# A minibinder against the strands of Prefoldin subunit 1

A phenylalanine stood out from a strand of the target, Brassica Prefoldin subunit 1, forming an aromatic patch with a nearby tyrosine. All structures and outcomes described here were predictions from a structural model, plausible but unverified by experiment.

Target sequence: MADEATRTAFLEIQASMIDLTGKLKQVQTQMRNKEGDRKRAYLTLEELRPLPPHTNTYKSIEREFLLEPKTVLEGEQEQKLKDSEATIASLQEKALN

Starting binder: SSYILLMIDGNILAKVEAEDKPGLIFSTTDDNGNKIDIELEIKDDKLESVKLNGVEQKIRTPEEAEQ

Folding the sequences together gives this model.
């Protein structure tokens, strides 16, 4: 009974350590991906800034190009930037704990 | 002079001057390093037609996209 309980506790600790290591690796991967998303949104906004306000922008969706006003596209990229920054901050907190 | 901007997967695929073009052909590279051959026609500051790697793409306005 005591030997079995000790063996069970040891196996549970091992499983928890393997699980925690996997979760940490997943967080690190998610963070790298979101940093890429953030940089891309930032660079897109920098490219859009100097363009005339009535620039015709065509966004590809499912093998179609949709005409989208520049201001709408800027709003979408600003939201994407904001969301990626929030996700990175959340992932950074996870990685520290 | 104004511009026309083509976007794919959140990236700028091409930025071209919006002057009338009966046929403009050029190539670019996507984020994965894949070559994309672009053929486009511009009239009246608007994209009249576009082909990606020889495949014609439909062009829609926001009103049409809601239908």
């Amino acid at each position: 009974m005591a030997d079995e309980a000790t063996r069970t506790a040891f196996l549970e600790i091992q499983a928890s350590m393997i699980d925690l290591t996997g979760k940490l690796k997943q967080v690190q991967t998610q963070m790298r991906n979101k940093e890429g998303d953030r940089k891309r949104a930032y660079l897109t906004l920098e490219e859009l800034r100097p363009l005339p306000p009535h620039t015709n922008t065509y966004k590809s969706i499912e093998r179609e190009f949709l005409l989208e006003p520049k201001t709408v596209l800027e709003g979408e990229q600003e939201q994407k930037l904001k969301d990626s920054e929030a996700t990175i901050a959340s992932l950074q907190e996870k990685a520290l704990n | 002079s104004s511009y026309i901007l083509l976007m794919i997967d959140g990236n700028i695929l091409a930025k071209v001057e919006a002057e009338d073009k009966p046929g403009l052909i050029f190539s670019t590279t996507d984020d994965n390093g894949n070559k994309i051959d672009i053929e486009l026609e511009i009239k009246d500051d608007k994209l009249e037609s576009v082909k990606l790697n020889g495949v014609e793409q439909k062009i829609r306005t926001p009103e049409e996209a809601e239908q």

The binder's first strand made backbone hydrogen bonds with target N56, Y58 and S60, and its sixth strand with target F65 and L67. Hydrophobic binder side chains covered the two rings, Y58 and F65. Each candidate was made from the best design at that point, called the parent sequence. Mutations always refer to the binder.

## The paired strands and the aromatic patch

The first candidate was Y3→F/R60→W. Binder Y3 had rested against target L51, and binder R60 had formed a salt bridge with target E64. Relative to the parent sequence, this candidate was predicted to bind worse. F3 added contacts with target P52 and N56, while W60 reached target L66 and exchanged the salt bridge for a hydrogen bond. A bulky ring may have suited position 60 poorly, but neither mutation was isolated.

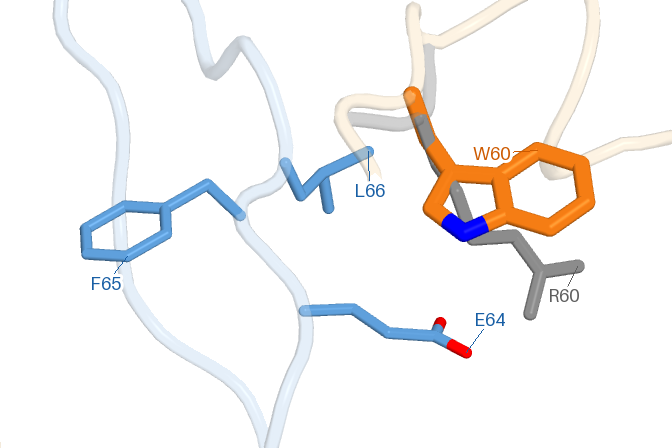
R60→W beside target E64, F65 and L66, with the old side chain gray, the new one orange and target residues blue. Dashes in these pictures mark polar contacts in a single prediction; the text follows the consensus of the predictions, so the two can differ.

L47→R/A65→L replaced a leucine lying against target Y58 and a helix alanine that grazed target L66. With these mutations, the modelled complex seemed far more loosely bound. No reliable binding geometry emerged, possibly because a charge had entered the hydrophobic cover over Y58.

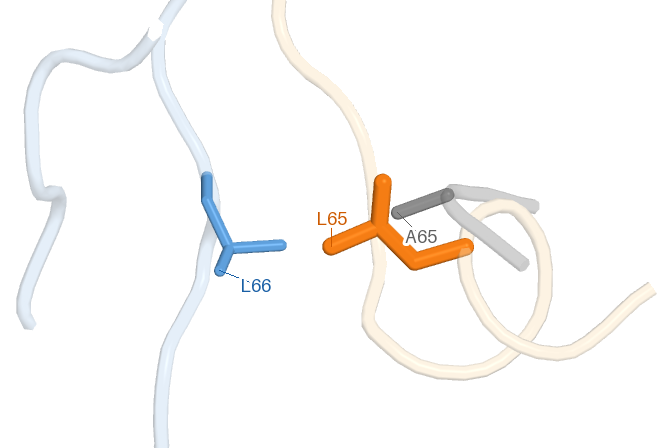
A65→L beside target L66.

Y3→E/L6→F/V50→P/R60→E changed the residues touching target L51, both aromatic rings, F65 and E64, respectively. Upon these mutations, the complex was predicted to form much less readily, and the binder could not be placed with confidence. Proline could have disrupted the fifth strand, and E60 could have repelled target E64, but the causes were inseparable.

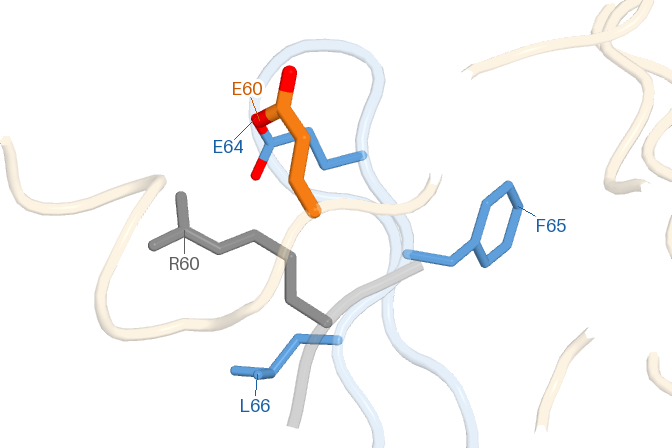
R60→E, laid onto the parent's pose, near target E64, F65 and L66.

## The first strand, the helical face and their surroundings

L5→F altered a first-strand residue that touched target L51 and T57. With it engineered in, the target was expected to find the binder a tighter partner, and this became the parent sequence. F5 kept those contacts and its backbone bonds while reaching T44, E47, L48 and L73 on the target's helices. The gain may have come from wider packing, or from phenylalanine's greater preference for strands.

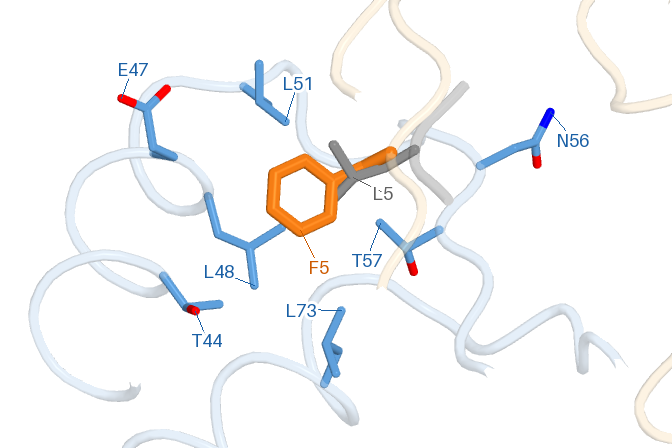
L5→F among target T44, E47, L48, L51, T57 and L73.

L6→Q changed the neighbouring residue, which lay across target Y58 and F65. Relative to the parent sequence, the candidate was computed to bind far worse. No dependable pose was found. Glutamine is close to leucine in size, so the likely problem was burying a polar amide against the rings.

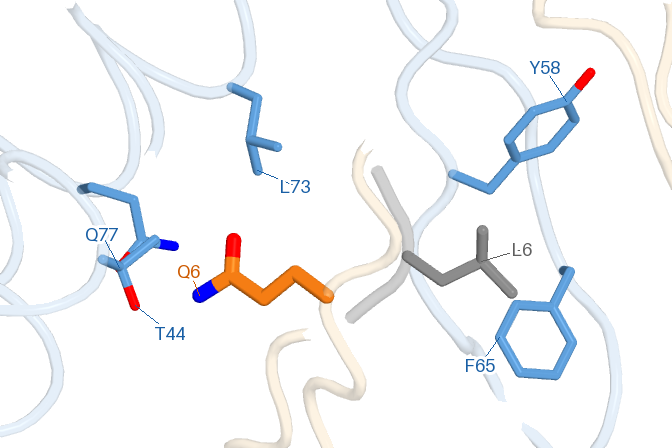
L6→Q, superimposed on the parent's pose, near target Y58 and F65.

In I12→V/K58→Y/I59→V/P62→Q, the original residues touched target E47, E64, Y58 and L67, respectively. The modelled complex seemed about as tightly bound, and the parent sequence was retained. V12 added target T44, and the new tyrosine and glutamine made backbone bonds to target R63 and L67. Binder F5 and M7 lost some packing, so gains and losses may have cancelled.

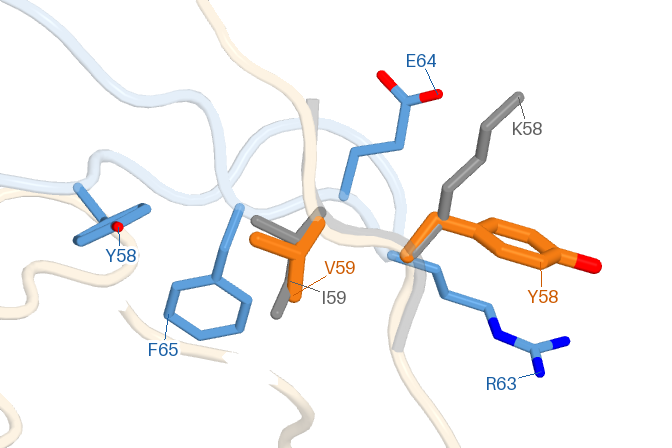
K58→Y/I59→V beside target Y58, R63, E64 and F65.

R60→Y exchanged only the arginine paired with target E64. Upon this mutation, the complex was predicted to form less readily. Tyrosine kept the backbone bonds and lay against target E64 and L66, but the salt bridge disappeared and binder L6 lost contact with target F65. A rigid ring probably fitted here less well than a flexible polar chain.

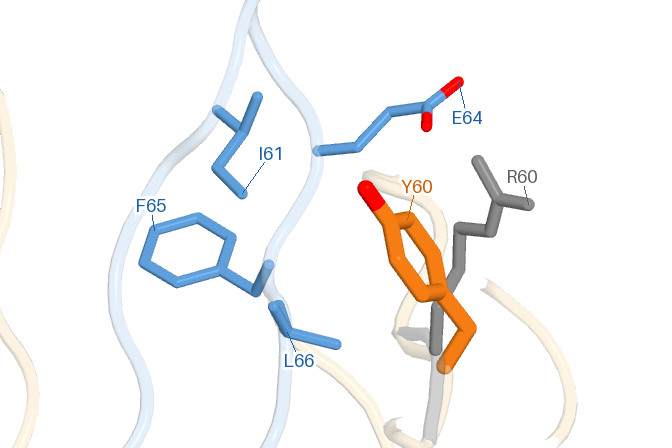
R60→Y with target I61, E64, F65 and L66.

Next came Y3→K/G10→A/D31→E/D45→G. Y3 had touched target L51, G10 had skimmed target R40 and T44, D31 had paired with R40, and D45 had a backbone bond to target N56. The target was expected to find this a much looser partner. The salt bridge and backbone bond survived, but K3 left L51, and binder M7 and I12 lost contacts with the target's helices. That lost packing may have outweighed new contacts elsewhere.

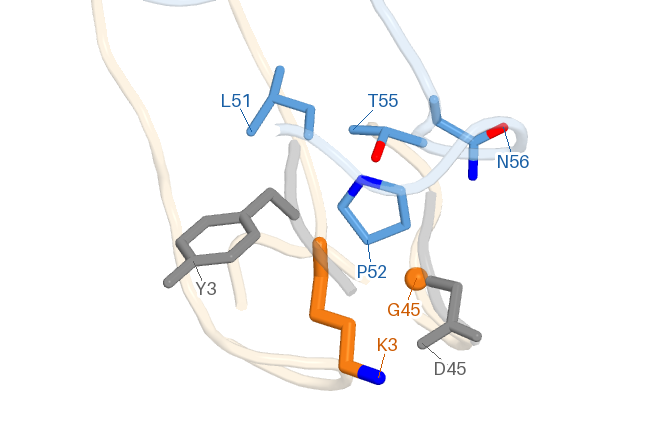
Y3→K/D45→G near target L51, P52, T55 and N56.

F5→R/G10→W replaced the ring lying against the target's helices and the loop glycine near target R40 and T44. Relative to the parent sequence, this candidate was predicted to bind far worse, and no trustworthy pose resulted. Either a charge among the target's leucines or a crowded binder loop could have been responsible.

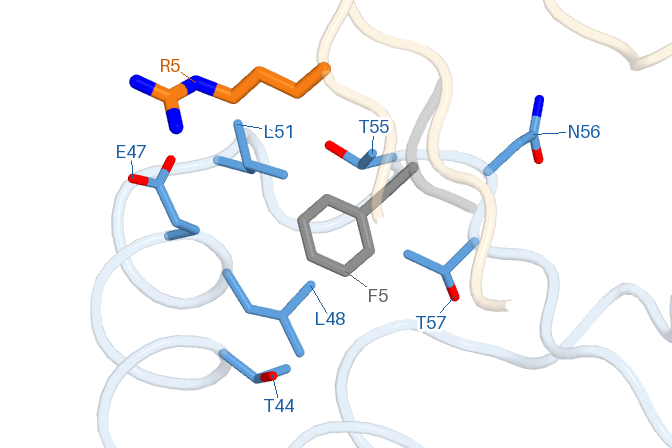
F5→R, laid onto the parent's pose, among target T44, E47, L48, L51 and T57.

F5→V/I59→V shrank that same ring and the isoleucine touching target Y58. With both valines, the modelled complex seemed more tightly bound, and they were carried forward. V5 kept only target T57 and its backbone bonds, V59 stayed on Y58, and binder G10 gained a backbone bond to target Q77. The reduced packing did not explain the gain. Valine's strong preference for strands may have helped, although the two mutations were not separated.

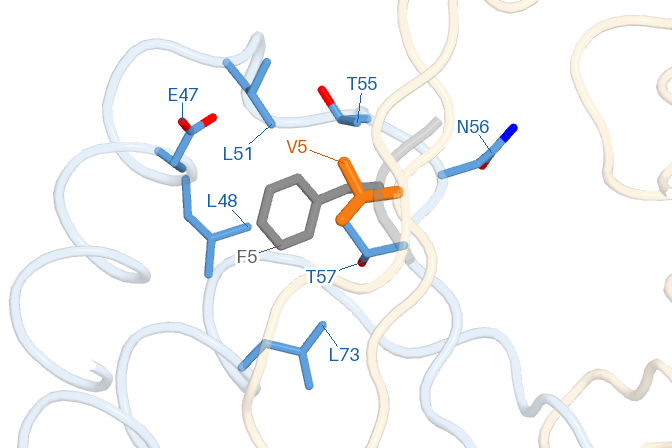
F5→V among target E47, L48, L51, T57 and L73.

## The strand edges around target S60 and E64

I4→L/V59→F/R60→V/P62→V changed two residues on target Y58, the partner of target E64 and a proline against target L67. Upon these mutations, the complex was computed to form far less readily. L4 shifted to target N56, and V60 lacked both the salt bridge and the backbone bond to L67. F59 reached target F65 while binder V50 lost it, suggesting crowding at the patch and frayed strand pairing.

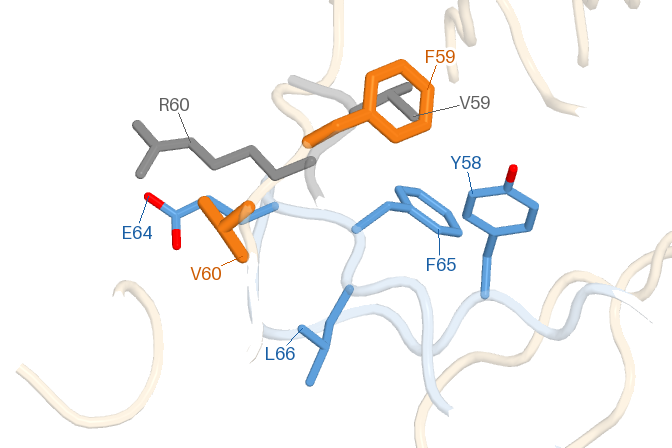
V59→F/R60→V beside target Y58, E64, F65 and L66.

In I4→V/M7→L/I8→R/R60→K, the old side chains touched target Y58, T44, S60 and E64, respectively. The target was expected to find this candidate a tighter partner, and it became the parent sequence. V4, R8 and K60 preserved their predecessors' contacts, while L7 kept its backbone bonds but left T44. Binder L13 and L47 both gained contact with target F65. Fuller coverage of that ring may have helped, though no single mutation could be credited.

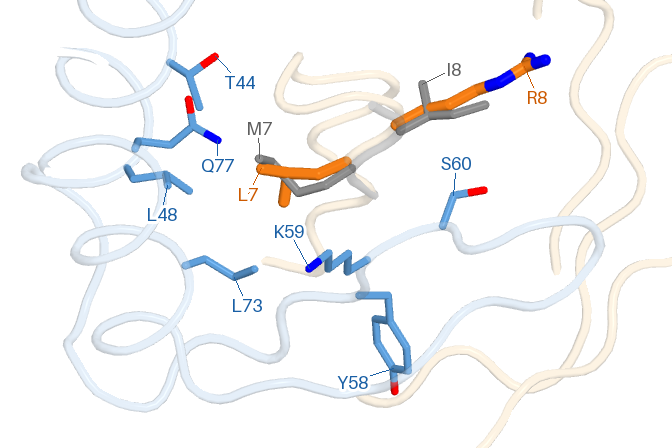
M7→L/I8→R near target T44, Y58, K59, S60 and L73.

Q57→Y/K60→R altered a loop residue resting on target R63 and F65, along with the lysine paired with target E64. Relative to the parent sequence, the candidate was expected to bind about the same, and it was not kept. Y57 added contact with E64 and R60 held the salt bridge, but binder L47 slipped off F65, perhaps offsetting any gain.

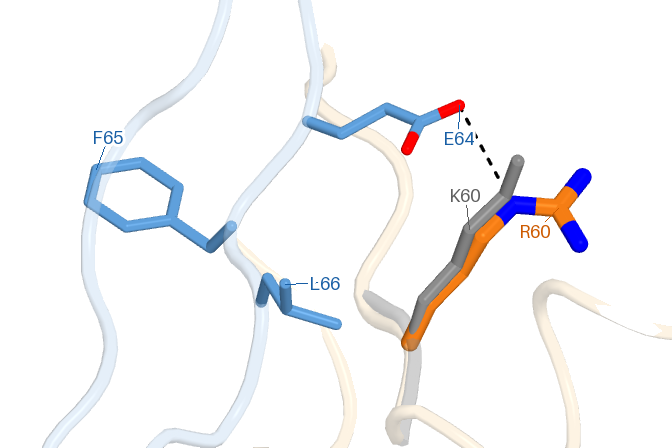
K60→R beside target E64, F65 and L66.

K60→Q/A65→S replaced the same lysine and the alanine that brushed target L66. The modelled complex seemed about as tightly bound, so the parent sequence stayed. Q60 lost the salt bridge but retained its backbone bonds to target F65 and L67, and S65 made no lasting contact. This suggested that strand pairing mattered more than positive charge at position 60.

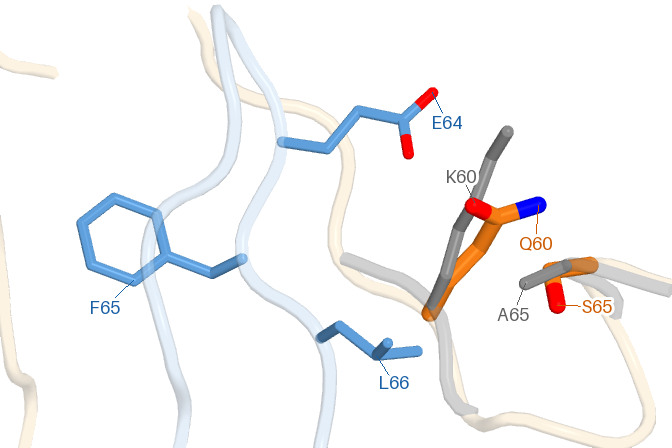
K60→Q/A65→S near target E64, F65 and L66.

K60→R was then made alone, again opposite target E64. Upon this mutation, the complex was predicted to form about as readily, and lysine was retained. Arginine made the same salt bridge and backbone bonds, so the two flexible cations appeared interchangeable.

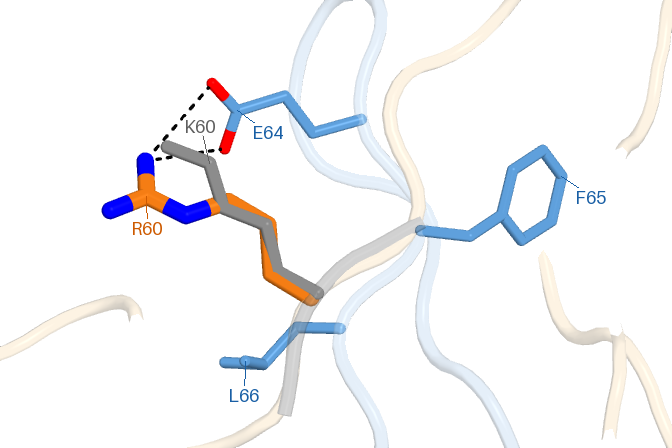
K60→R with target E64, F65 and L66.

## The first hairpin and the cover over target F65

R8→P/N11→S changed a first-strand residue against target S60 and a second-strand residue in light contact with target R40 and T44. The target was expected to find this a far looser partner. The binder had no convincing placement. Proline lacks a backbone amide hydrogen and may have distorted the pairing strand, although N11→S could have contributed.

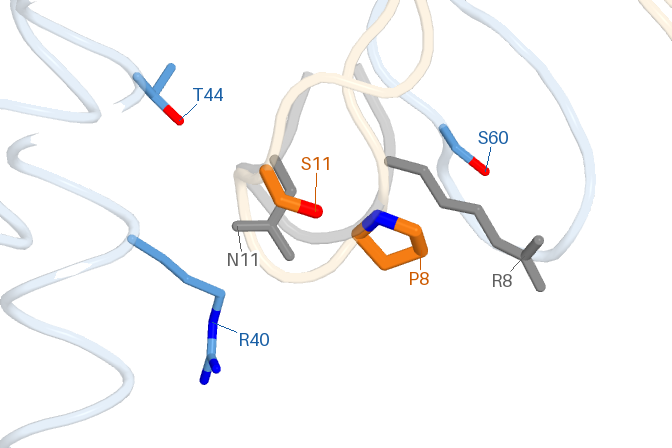
R8→P/N11→S near target R40, T44 and S60.

V50→L enlarged a fifth-strand residue that sat against target F65. Relative to the parent sequence, this candidate was predicted to bind worse. L50 still touched the ring, but binder L47 no longer did, suggesting that the longer side chain displaced its neighbour.

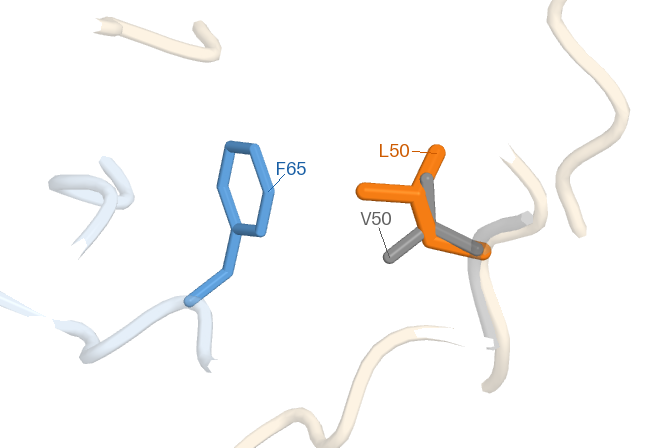
V50→L against target F65.

## The whole interface

The best design carried I4→V/L5→V/M7→L/I8→R/I59→V/R60→K. It was predicted to bind far better than the starting binder, with a confidently modelled interface.

Final binder: SSYVVLLRDGNILAKVEAEDKPGLIFSTTDDNGNKIDIELEIKDDKLESVKLNGVEQKVKTPEEAEQ

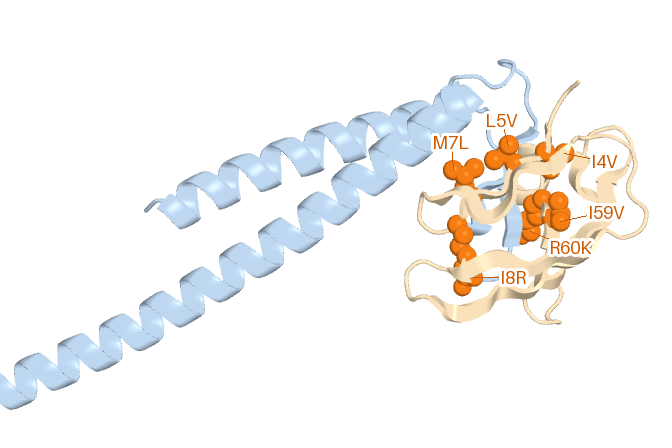
The final complex, with the target pale blue, the binder pale orange and side chains that differ from the start as orange spheres.

The predictions favored backbone pairing through binder positions 5 and 7 with target N56, Y58 and S60, and through positions 58 and 60 with target R63, F65 and L67. They also favored a cover of modest aliphatic side chains over target Y58 and F65, supplied by binder V4, L6, L13, L47, V50, L52 and V59. Binder position 5 did best with a hydrophobic strand former, either phenylalanine or, better still alongside V59, valine. Position 60 suited a flexible polar side chain: lysine, arginine or apparently glutamine.

The clearest things to avoid in the binder were a polar residue such as glutamine at 6, an aromatic ring at 60 and extra bulk at 50. On the weaker evidence of combined mutations, the predictions also disfavored charges at binder positions 3, 5 and 47, and proline within the strands that met the target.